The target is a bacterial protein, probable cold shock protein A: MAKGTVKWFNAEKGFGFIEPEDGSADVFVHYSEINGDGFRYLEEDQVVEFEVGGGAKGTQALNVRVIR

The starting binder is an antibody Fv: VH: EVQLVQSGAEVKKPGESLKISCKGSGYTLDNIMIGWVRQMPGKGLEWMGLIVPNWDETEYSPSFQGQVTISADKSITTAYLQWSSLKASDTAMYYCARNLTLSGLDDLSWGQGTLVTVSS VL: DIVMTQTPLSSPVTLGQPASISCRSSQSLQRRSGNRYLSWLQQRPGQPPRLLIYEASKRASGVPDRFSGSGAGTDFTLKISRVEAEDVGVYYCMQNYQTFVTFGGGTKVEIK

Predicted structure:
């Protein structure tokens, strides 16, 4: 599990980028990987936990959960 | 070595279509965004928009939304900027740039530019 | 939109002397992480832009020590400690705080 801060997220298109706290490169996030019973979008500056994983479309954030 | 090589200069007439290209090499597509920047003659830099090629997702500057189409072919690591109907005011230098909107990267690469001239 | 205002518009400088370029943004470019989303670009005559400084103060790979960036919030400065002939060109600040980038109007540095 990694932690990071949402840099920006386009709620209409359902994608954005997470700035990892360890200073590694920004990671793409698709709305389909946002966990939770409520919101399927992210807001700028939210703190998230996530896994970095590969898929058919390349590296992305997986199992993204807002923690603050 | 990361390189972005753009298609050659274009001379067009108003109303014609155009698609210019930006071919990349020396990098992986993971977390890569390709942006397009306009520089009108004697003027500064203007952001047009970006594409995330692996996801085929685009974002446009409000000034350019509906004015151009940004696309990519990830199989050949190439991004495109396209007009359906050119105007004389589209005369400018067009640059592609890798990862202009990302943090944590110190290697922002620019293409050499494509001069587009639109005149009667 | 975040407006980026650069001063001066033109900076003629004697070779070997310092130059200082100011950039002011219409809103803070600092996020909660403390990161400052301000970069400086150099465009030499007839060339594409290149990255000099990112995150307000970090030098890009291959950029000489004579270039330094500073600032926070809405006010940022690029300094060249000793201007060399190869430093002639136009310098832009840019913000990548938002989804879309905006640029300052540019500062032309030239040798007098």
């Amino acid at each position: 599990m990694a932690k990071g801060t949402v840099k920006w997220f386009n709620a209409e298109k359902g994608f954005g980028f997470i700035e990892p706290e360890d200073g590694s490169a920004d990671v793409f996030v698709h709305y389909s990987e946002i966990n939770g019973d409520g919101f399927r979008y992210l807001e700028e500056d939210q703190v998230v936990e996530f896994e970095v994983g590969g898929g058919a479309k390349g590296t992305q954030a997986l199992n993204v959960r807002v923690i603050r | 070595e990361v390189q972005l090589v753009q298609s050659g200069a274009e001379v067009k007439k108003p109303g014609e279509s155009l698609k210019i290209s930006c071919k990349g090499s020396g990098y992986t597509l993971d977390n890569i965004m390709i942006g397009w920047v306009r520089q009108m003659p004697g003027k500064g830099l203007e952001w047009m928009g970006l594409i995330v090629p692996n996801w085929d997702e685009t974002e446009y500057s409000p000034s350019f939304q509906g004015q151009v189409t940004i696309s990519a072919d990830k199989s050949i690591t190439t991004a495109y900027l396209q007009w359906s109907s050119l105007k004389a005011s589209d005369t400018a230098m067009y640059y592609c740039a890798r990862n202009l909107t990302l943090s944590g990267l110190d290697d922002l690469s620019w293409g050499q530019g494509t001069l587009v001239t639109v005149s009667s | 939109d975040i407006v980026m205002t650069q001063t001066p518009l033109s900076s003629p400088v004697t070779l070997g002397q310092p130059a200082s370029i100011s950039c002011r943004s219409s809103q803070s470019l600092q996020r909660r992480s403390g990161n400052r989303y301000l970069s400086w670009l150099q465009q030499r005559p007839g060339q594409p832009p290149r990255l000099l400084i990112y995150e307000a103060s970090k030098r890009a790979s291959g950029v000489p020590d004579r270039f330094s960036g500073s600032g926070a919030g809405t006010d940022f400065t690029l300094k060249i400690s000793r201007v060399e002939a190869e430093d002639v060109g136009v310098y832009y600040c840019m913000q990548n705080y938002q989804t879309f980038v905006t640029f300052g109007g540019g500062t032309k540095v030239e040798i007098k």

The site lies mostly on the target's strands, where W8, F15, F17 and F28 form an aromatic patch bordered by charged residues such as K7, E19, D26, E44 and D45. Binder residues carry H: for the heavy chain or L: for the light, target residues have no prefix, and numbering is sequential along each chain. Every structure and outcome here is computed, with nothing measured in a lab. Each design modifies the best so far, the incumbent, and is compared with it.

## Design 1: L:R31K

Should L:R31K be adopted, the target is predicted to be held more tightly. In CDR-L1, lysine keeps arginine's hydrogen bond to the K7 backbone but trades salt bridges with E44 and D45 for packing against D45. The benefit may lie elsewhere, as H:M33 and H:T101 now reach W8. This becomes the incumbent.

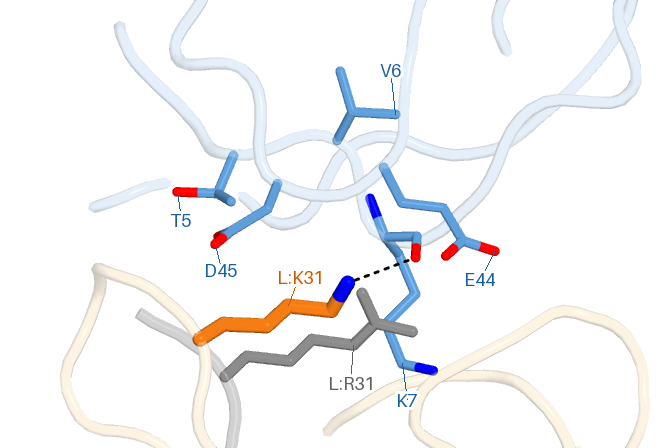
L:R31K, with the old side chain gray, the new one orange, and target residues K7, E44 and D45 blue. In every panel, a dashed line is a polar contact in that particular model; the text counts only contacts that most of the models share.

## Design 2: H:W55T and L:K31N

Pairing H:W55T with L:K31N brings a large loss in predicted complex formation. The binder cannot be placed reliably, so its new contacts are unknown. Removing the CDR-H2 tryptophan that covers F28, K57 and Q60 is a plausible cause, though neither substitution is tested alone.

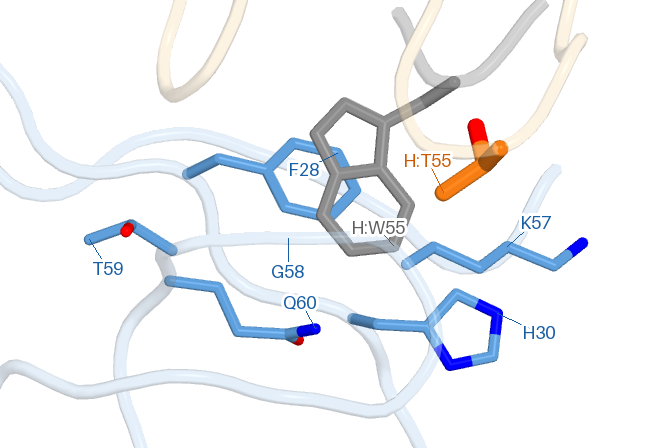
H:W55T beside target residues F28, K57 and Q60.

## Design 3: L:K31Q and L:Y37F

Relative to the incumbent, L:K31Q with L:Y37F makes a roughly equivalent binder in the model. These CDR-L1 positions lose their hydrogen bonds to K7 and E19, respectively, but still lie against D45 and K7. A new salt bridge from L:R32 to D45 may compensate. The incumbent stays.

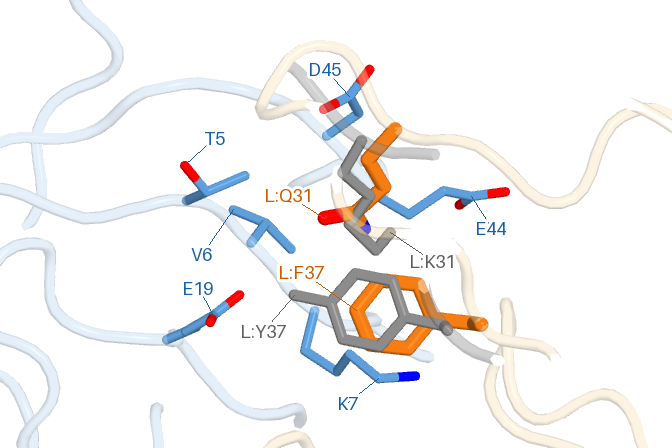
L:K31Q and L:Y37F with target residues K7, E19 and D45.

## Design 4: H:E57K

H:E57K is predicted to be about neutral for binding and is not kept. Both side chains rest on F15, and lysine also reaches F28. This CDR-H2 position probably works through its aliphatic stem, which would explain why reversing the charge matters little.

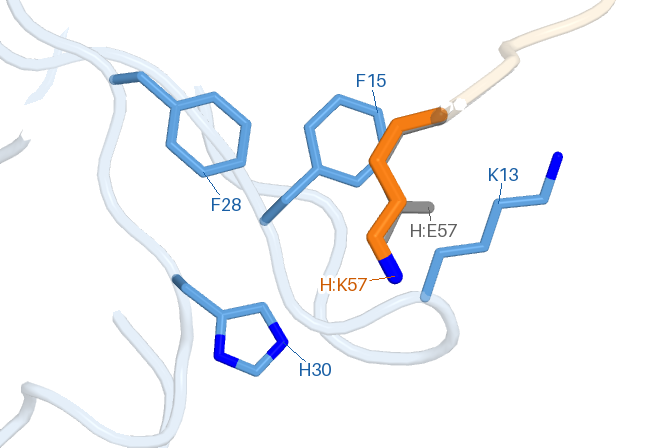
H:E57K near target residues F15 and F28.

## Design 5: H:L102I and L:N96K

With H:L102I and L:N96K, the binder is expected to hold the target more weakly. Isoleucine preserves CDR-H3's contacts with F17 and D26, while the CDR-L3 lysine only grazes K7, losing a backbone hydrogen bond. Some heavy-chain contacts with W8 and F28 also go. Either substitution could be responsible.

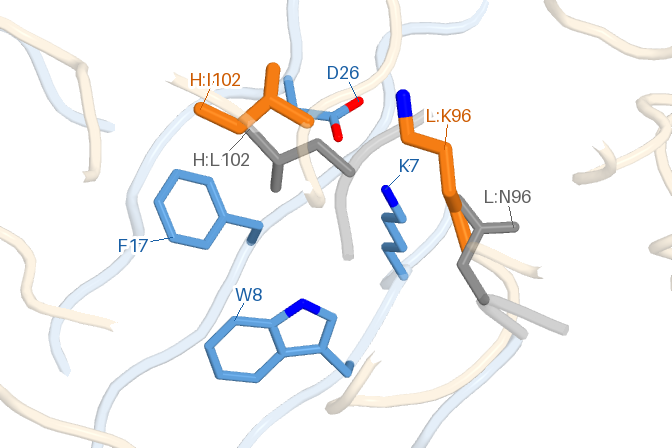
H:L102I and L:N96K with target residues K7, F17 and D26.

## Design 6: H:S103P

The computed consequence of H:S103P is a large loss of binding. This CDR-H3 serine sits against E19 and hydrogen-bonds to D26 through both backbone and side chain. Proline has neither an amide hydrogen nor a hydroxyl, which may be why no trustworthy model of the complex emerges.

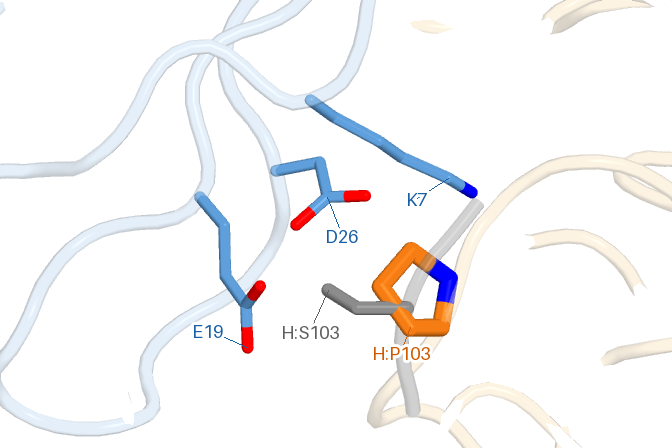
H:S103P beside target residues K7, E19 and D26.

## Design 7: H:D30Q

H:D30Q leaves predicted binding about level with the incumbent, which stays. In CDR-H1, aspartate hydrogen-bonds to the backbone and side chain of T59, whereas glutamine finds no lasting partner. Those bonds apparently add little, perhaps because water can replace them.

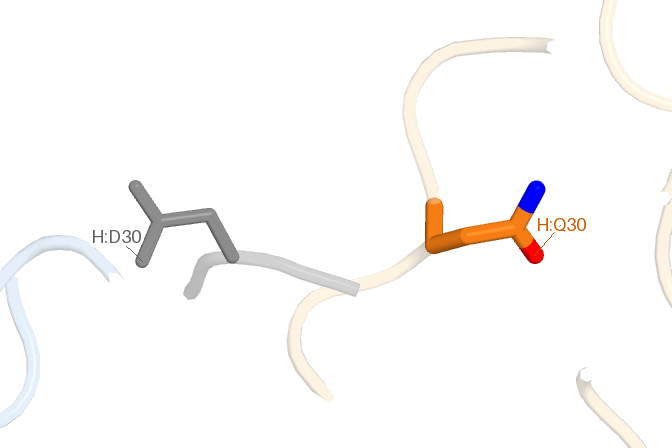
H:D30Q, with the old binder laid onto the new pose and no target residue close enough to draw.

## Design 8: H:V52L

H:V52L is a loss for modelled binding. The CDR-H2 valine fits against F17 and F28, and leucine adds F15. However, H:N31 loses its bond to the F28 backbone and contacts with W8 thin out, suggesting that the extra bulk unseats neighboring loops.

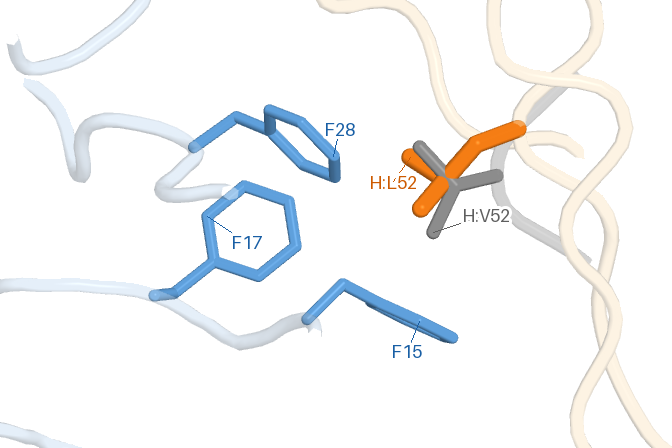
H:V52L among target residues F15, F17 and F28.

## Design 9: H:L102F and H:S103Y

Should H:L102F and H:S103Y be adopted together, the predicted hold on the target will be far weaker. Phenylalanine still meets F17 and D26, but tyrosine keeps only the contact with E19, giving up both of serine's bonds to D26. Two adjacent rings may crowd CDR-H3.

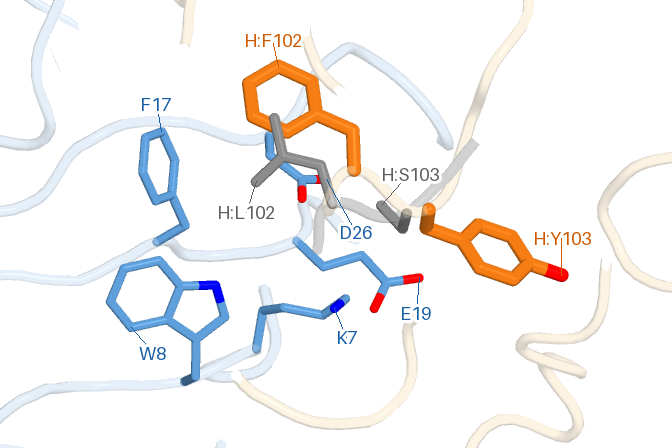
H:L102F and H:S103Y with target residues F17, E19 and D26.

## Design 10: H:S103D

For H:S103D, the computed effect on complex formation is a loss. The backbone bond to D26 survives, but the hydroxyl's bond disappears. Aspartate also puts a negative charge beside E19 and D26, where repulsion is likely.

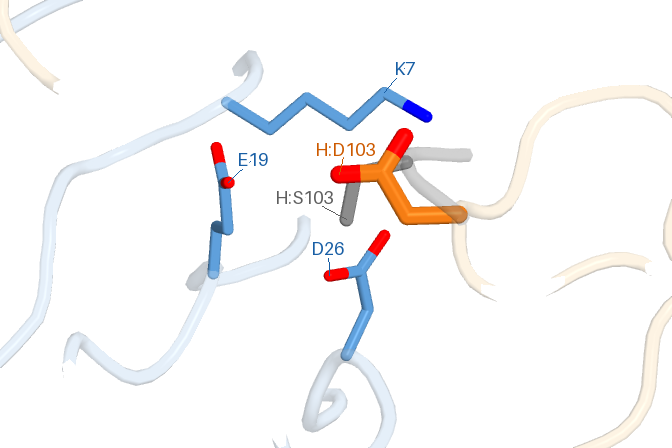
H:S103D near target residues K7, E19 and D26.

## Design 11: H:S103Y

Against the incumbent, H:S103Y alone makes a far poorer predicted binder. Tyrosine bonds to D26 only through its backbone, and CDR-H1 loses bonds to the T59 and F28 backbones, as though the ring shifts the whole fit. This substitution could account for design 9 by itself.

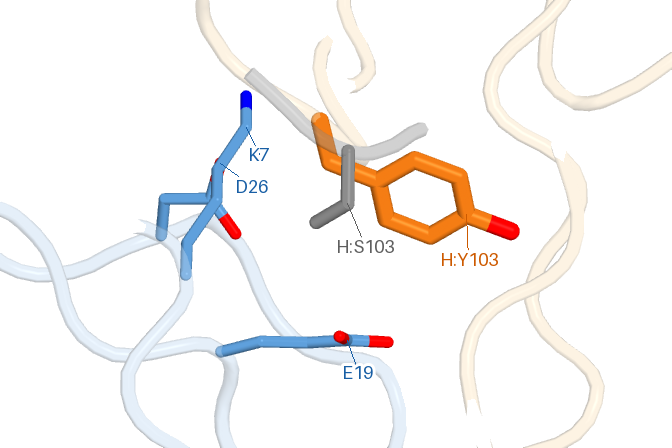
H:S103Y beside target residues K7, E19 and D26.

## Design 12: H:N31Y

H:N31Y is a predicted loss for binding. In CDR-H1, asparagine's hydrogen bond to the F28 backbone gives way to a ring lying against V27 and T59, while H:T101 loses its hold on W8. The new packing seems too little to repay those losses.

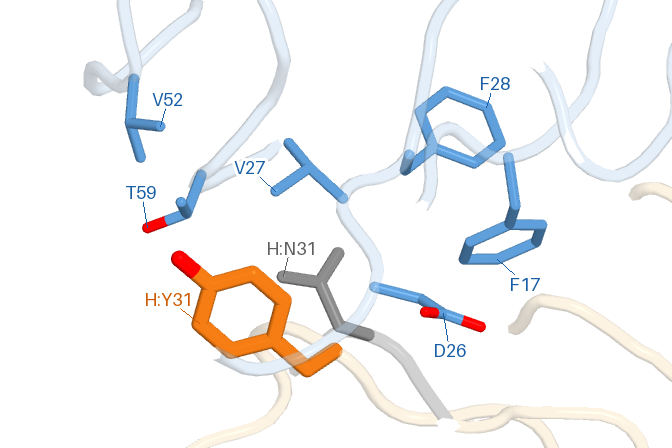
H:N31Y with target residues V27, F28 and T59.

## Design 13: L:T99S

With L:T99S in place, the target is expected to be held more tightly. The CDR-L3 serine still touches W8, and H:L50 now joins it, although H:M33 and H:E59 lose packing on the aromatic patch. Dropping a methyl group may let W8 settle better between the chains. This is the new incumbent.

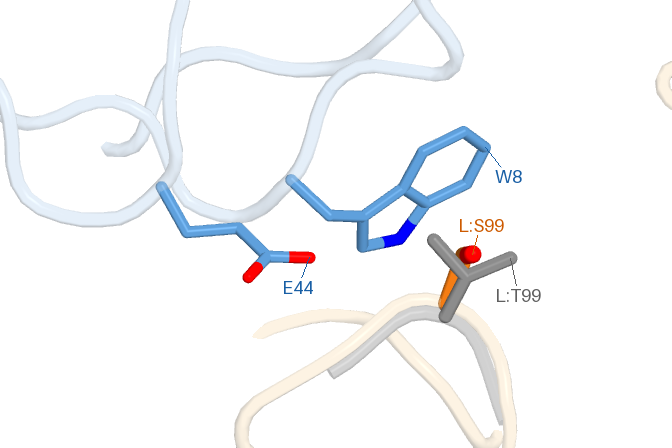
L:T99S near target residues W8 and E44.

## Design 14: L:Y37Q

L:Y37Q makes little difference to predicted complex formation and is set aside. Tyrosine leans on K7 and hydrogen-bonds to E19, whereas glutamine bonds to K7. H:S103 picks up a bond to E19, which may even out the exchange.

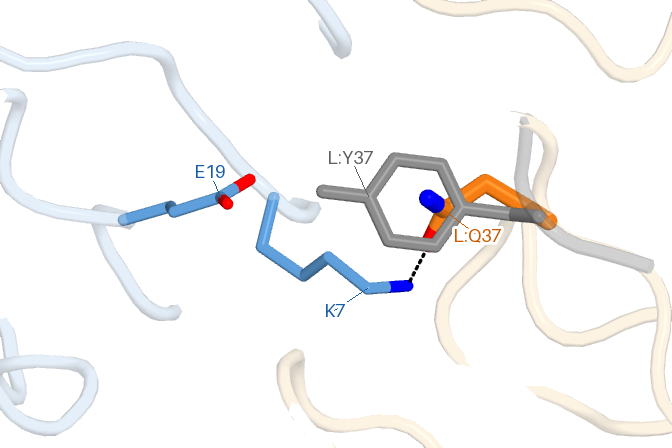
L:Y37Q beside target residues K7 and E19.

## Design 15: H:M33L and H:T101S

Relative to the incumbent, H:M33L with H:T101S makes a better binder in the model. In CDR-H1, leucine brushes W8 and F17, where methionine no longer has a stable contact. In CDR-H3, serine keeps the backbone bonds to K7 and W8 but sheds threonine's side-chain contacts with W8. The contacts do not explain the gain, and neither substitution can be credited alone. Both are carried forward.

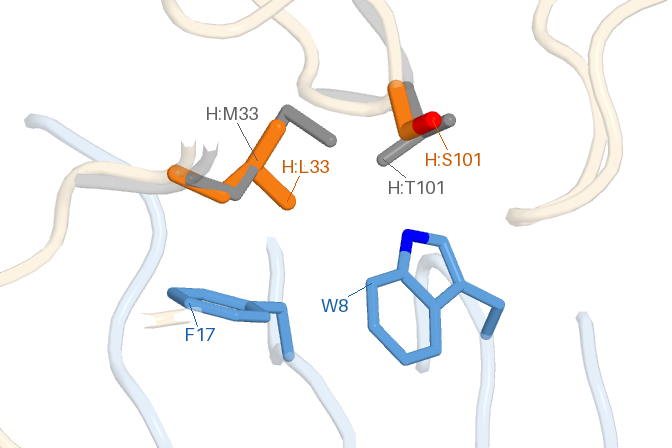
H:M33L and H:T101S with target residues W8 and F17.

## Design 16: H:E59L

H:E59L is roughly neutral for computed binding, so the incumbent stays. This CDR-H2 position swaps a hydrogen bond to N10 for packing against W8, N10, K13 and F15. The broader contact appears to be worth about as much as the polar one.

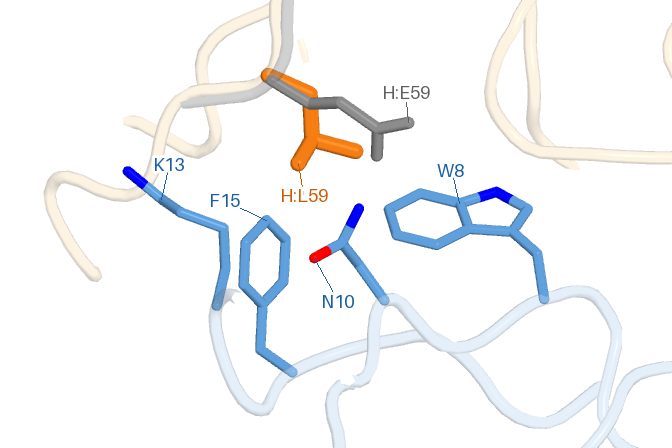
H:E59L among target residues W8, N10, K13 and F15.

## Design 17: L:N35Q

Should L:N35Q be adopted, the target is predicted to be held about as tightly. The longer amide in CDR-L1 loses the hydrogen bond to E19 and only skims that residue, so the bond looks dispensable. Asparagine stays.

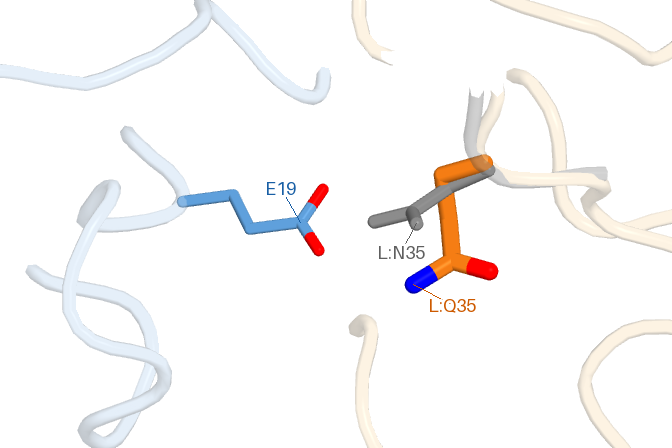
L:N35Q near target residue E19.

## Design 18: H:S103F

The modelled consequence of H:S103F is a loss of binding. Phenylalanine retains serine's packing against K7 and E19 and the backbone bond to D26. It cannot supply the side-chain bond to D26, which again points to the value of serine's hydroxyl.

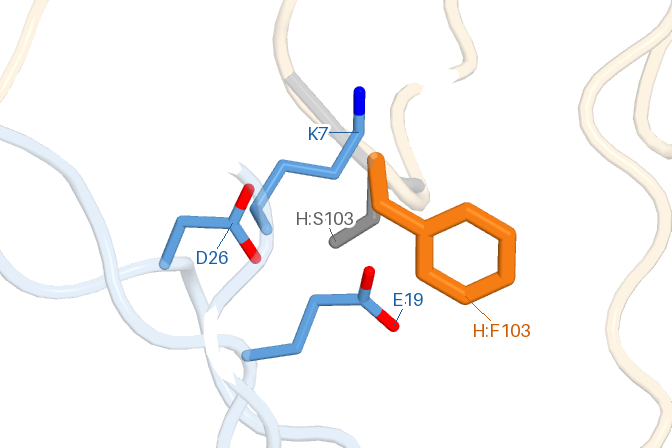
H:S103F beside target residues K7, E19 and D26.

## What this target wants

The best design is design 15, which carries L:R31K, L:T99S, H:M33L and H:T101S and is predicted to bind far better than the start.

Its sequence is: VH: EVQLVQSGAEVKKPGESLKISCKGSGYTLDNILIGWVRQMPGKGLEWMGLIVPNWDETEYSPSFQGQVTISADKSITTAYLQWSSLKASDTAMYYCARNLSLSGLDDLSWGQGTLVTVSS VL: DIVMTQTPLSSPVTLGQPASISCRSSQSLQKRSGNRYLSWLQQRPGQPPRLLIYEASKRASGVPDRFSGSGAGTDFTLKISRVEAEDVGVYYCMQNYQSFVTFGGGTKVEIK

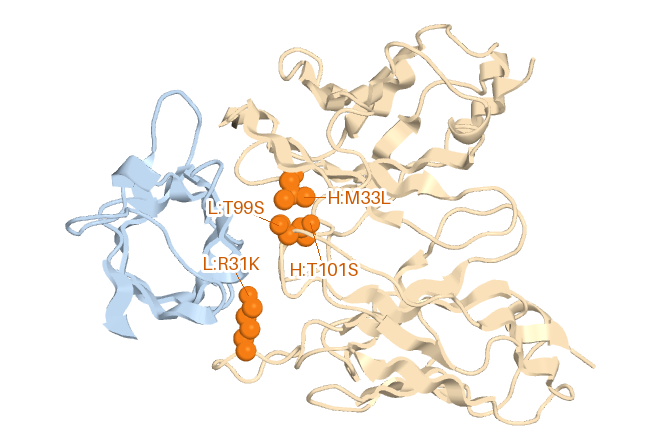
The whole final complex, with the target pale blue, the binder pale orange, and side chains that differ from the start as orange spheres.

The predictions favor a closely fitted hydrophobic cover for the aromatic patch. H:V52 meets F15, F17 and F28, H:W55 covers F28, H:L102 lies on F17, and H:L50 and L:S99 touch W8. Extra bulk is no sure benefit: valine beats leucine at H:52, and serine beats threonine at L:99. Serine at H:101 is favored together with leucine at H:33.

Along the polar border, the clearest preference is for serine at H:103, bonding to D26 through both backbone and hydroxyl. Proline, aspartate and aromatic rings are all best avoided there. The predictions also favor asparagine over tyrosine at H:31, by the F28 backbone, and lysine over arginine at L:31, by the K7 backbone. They disfavor the pairs H:W55T with L:K31N and H:L102I with L:N96K. There is more freedom at H:30, H:57, H:59, L:35 and L:37, where the substitutions tried leave predicted binding about the same.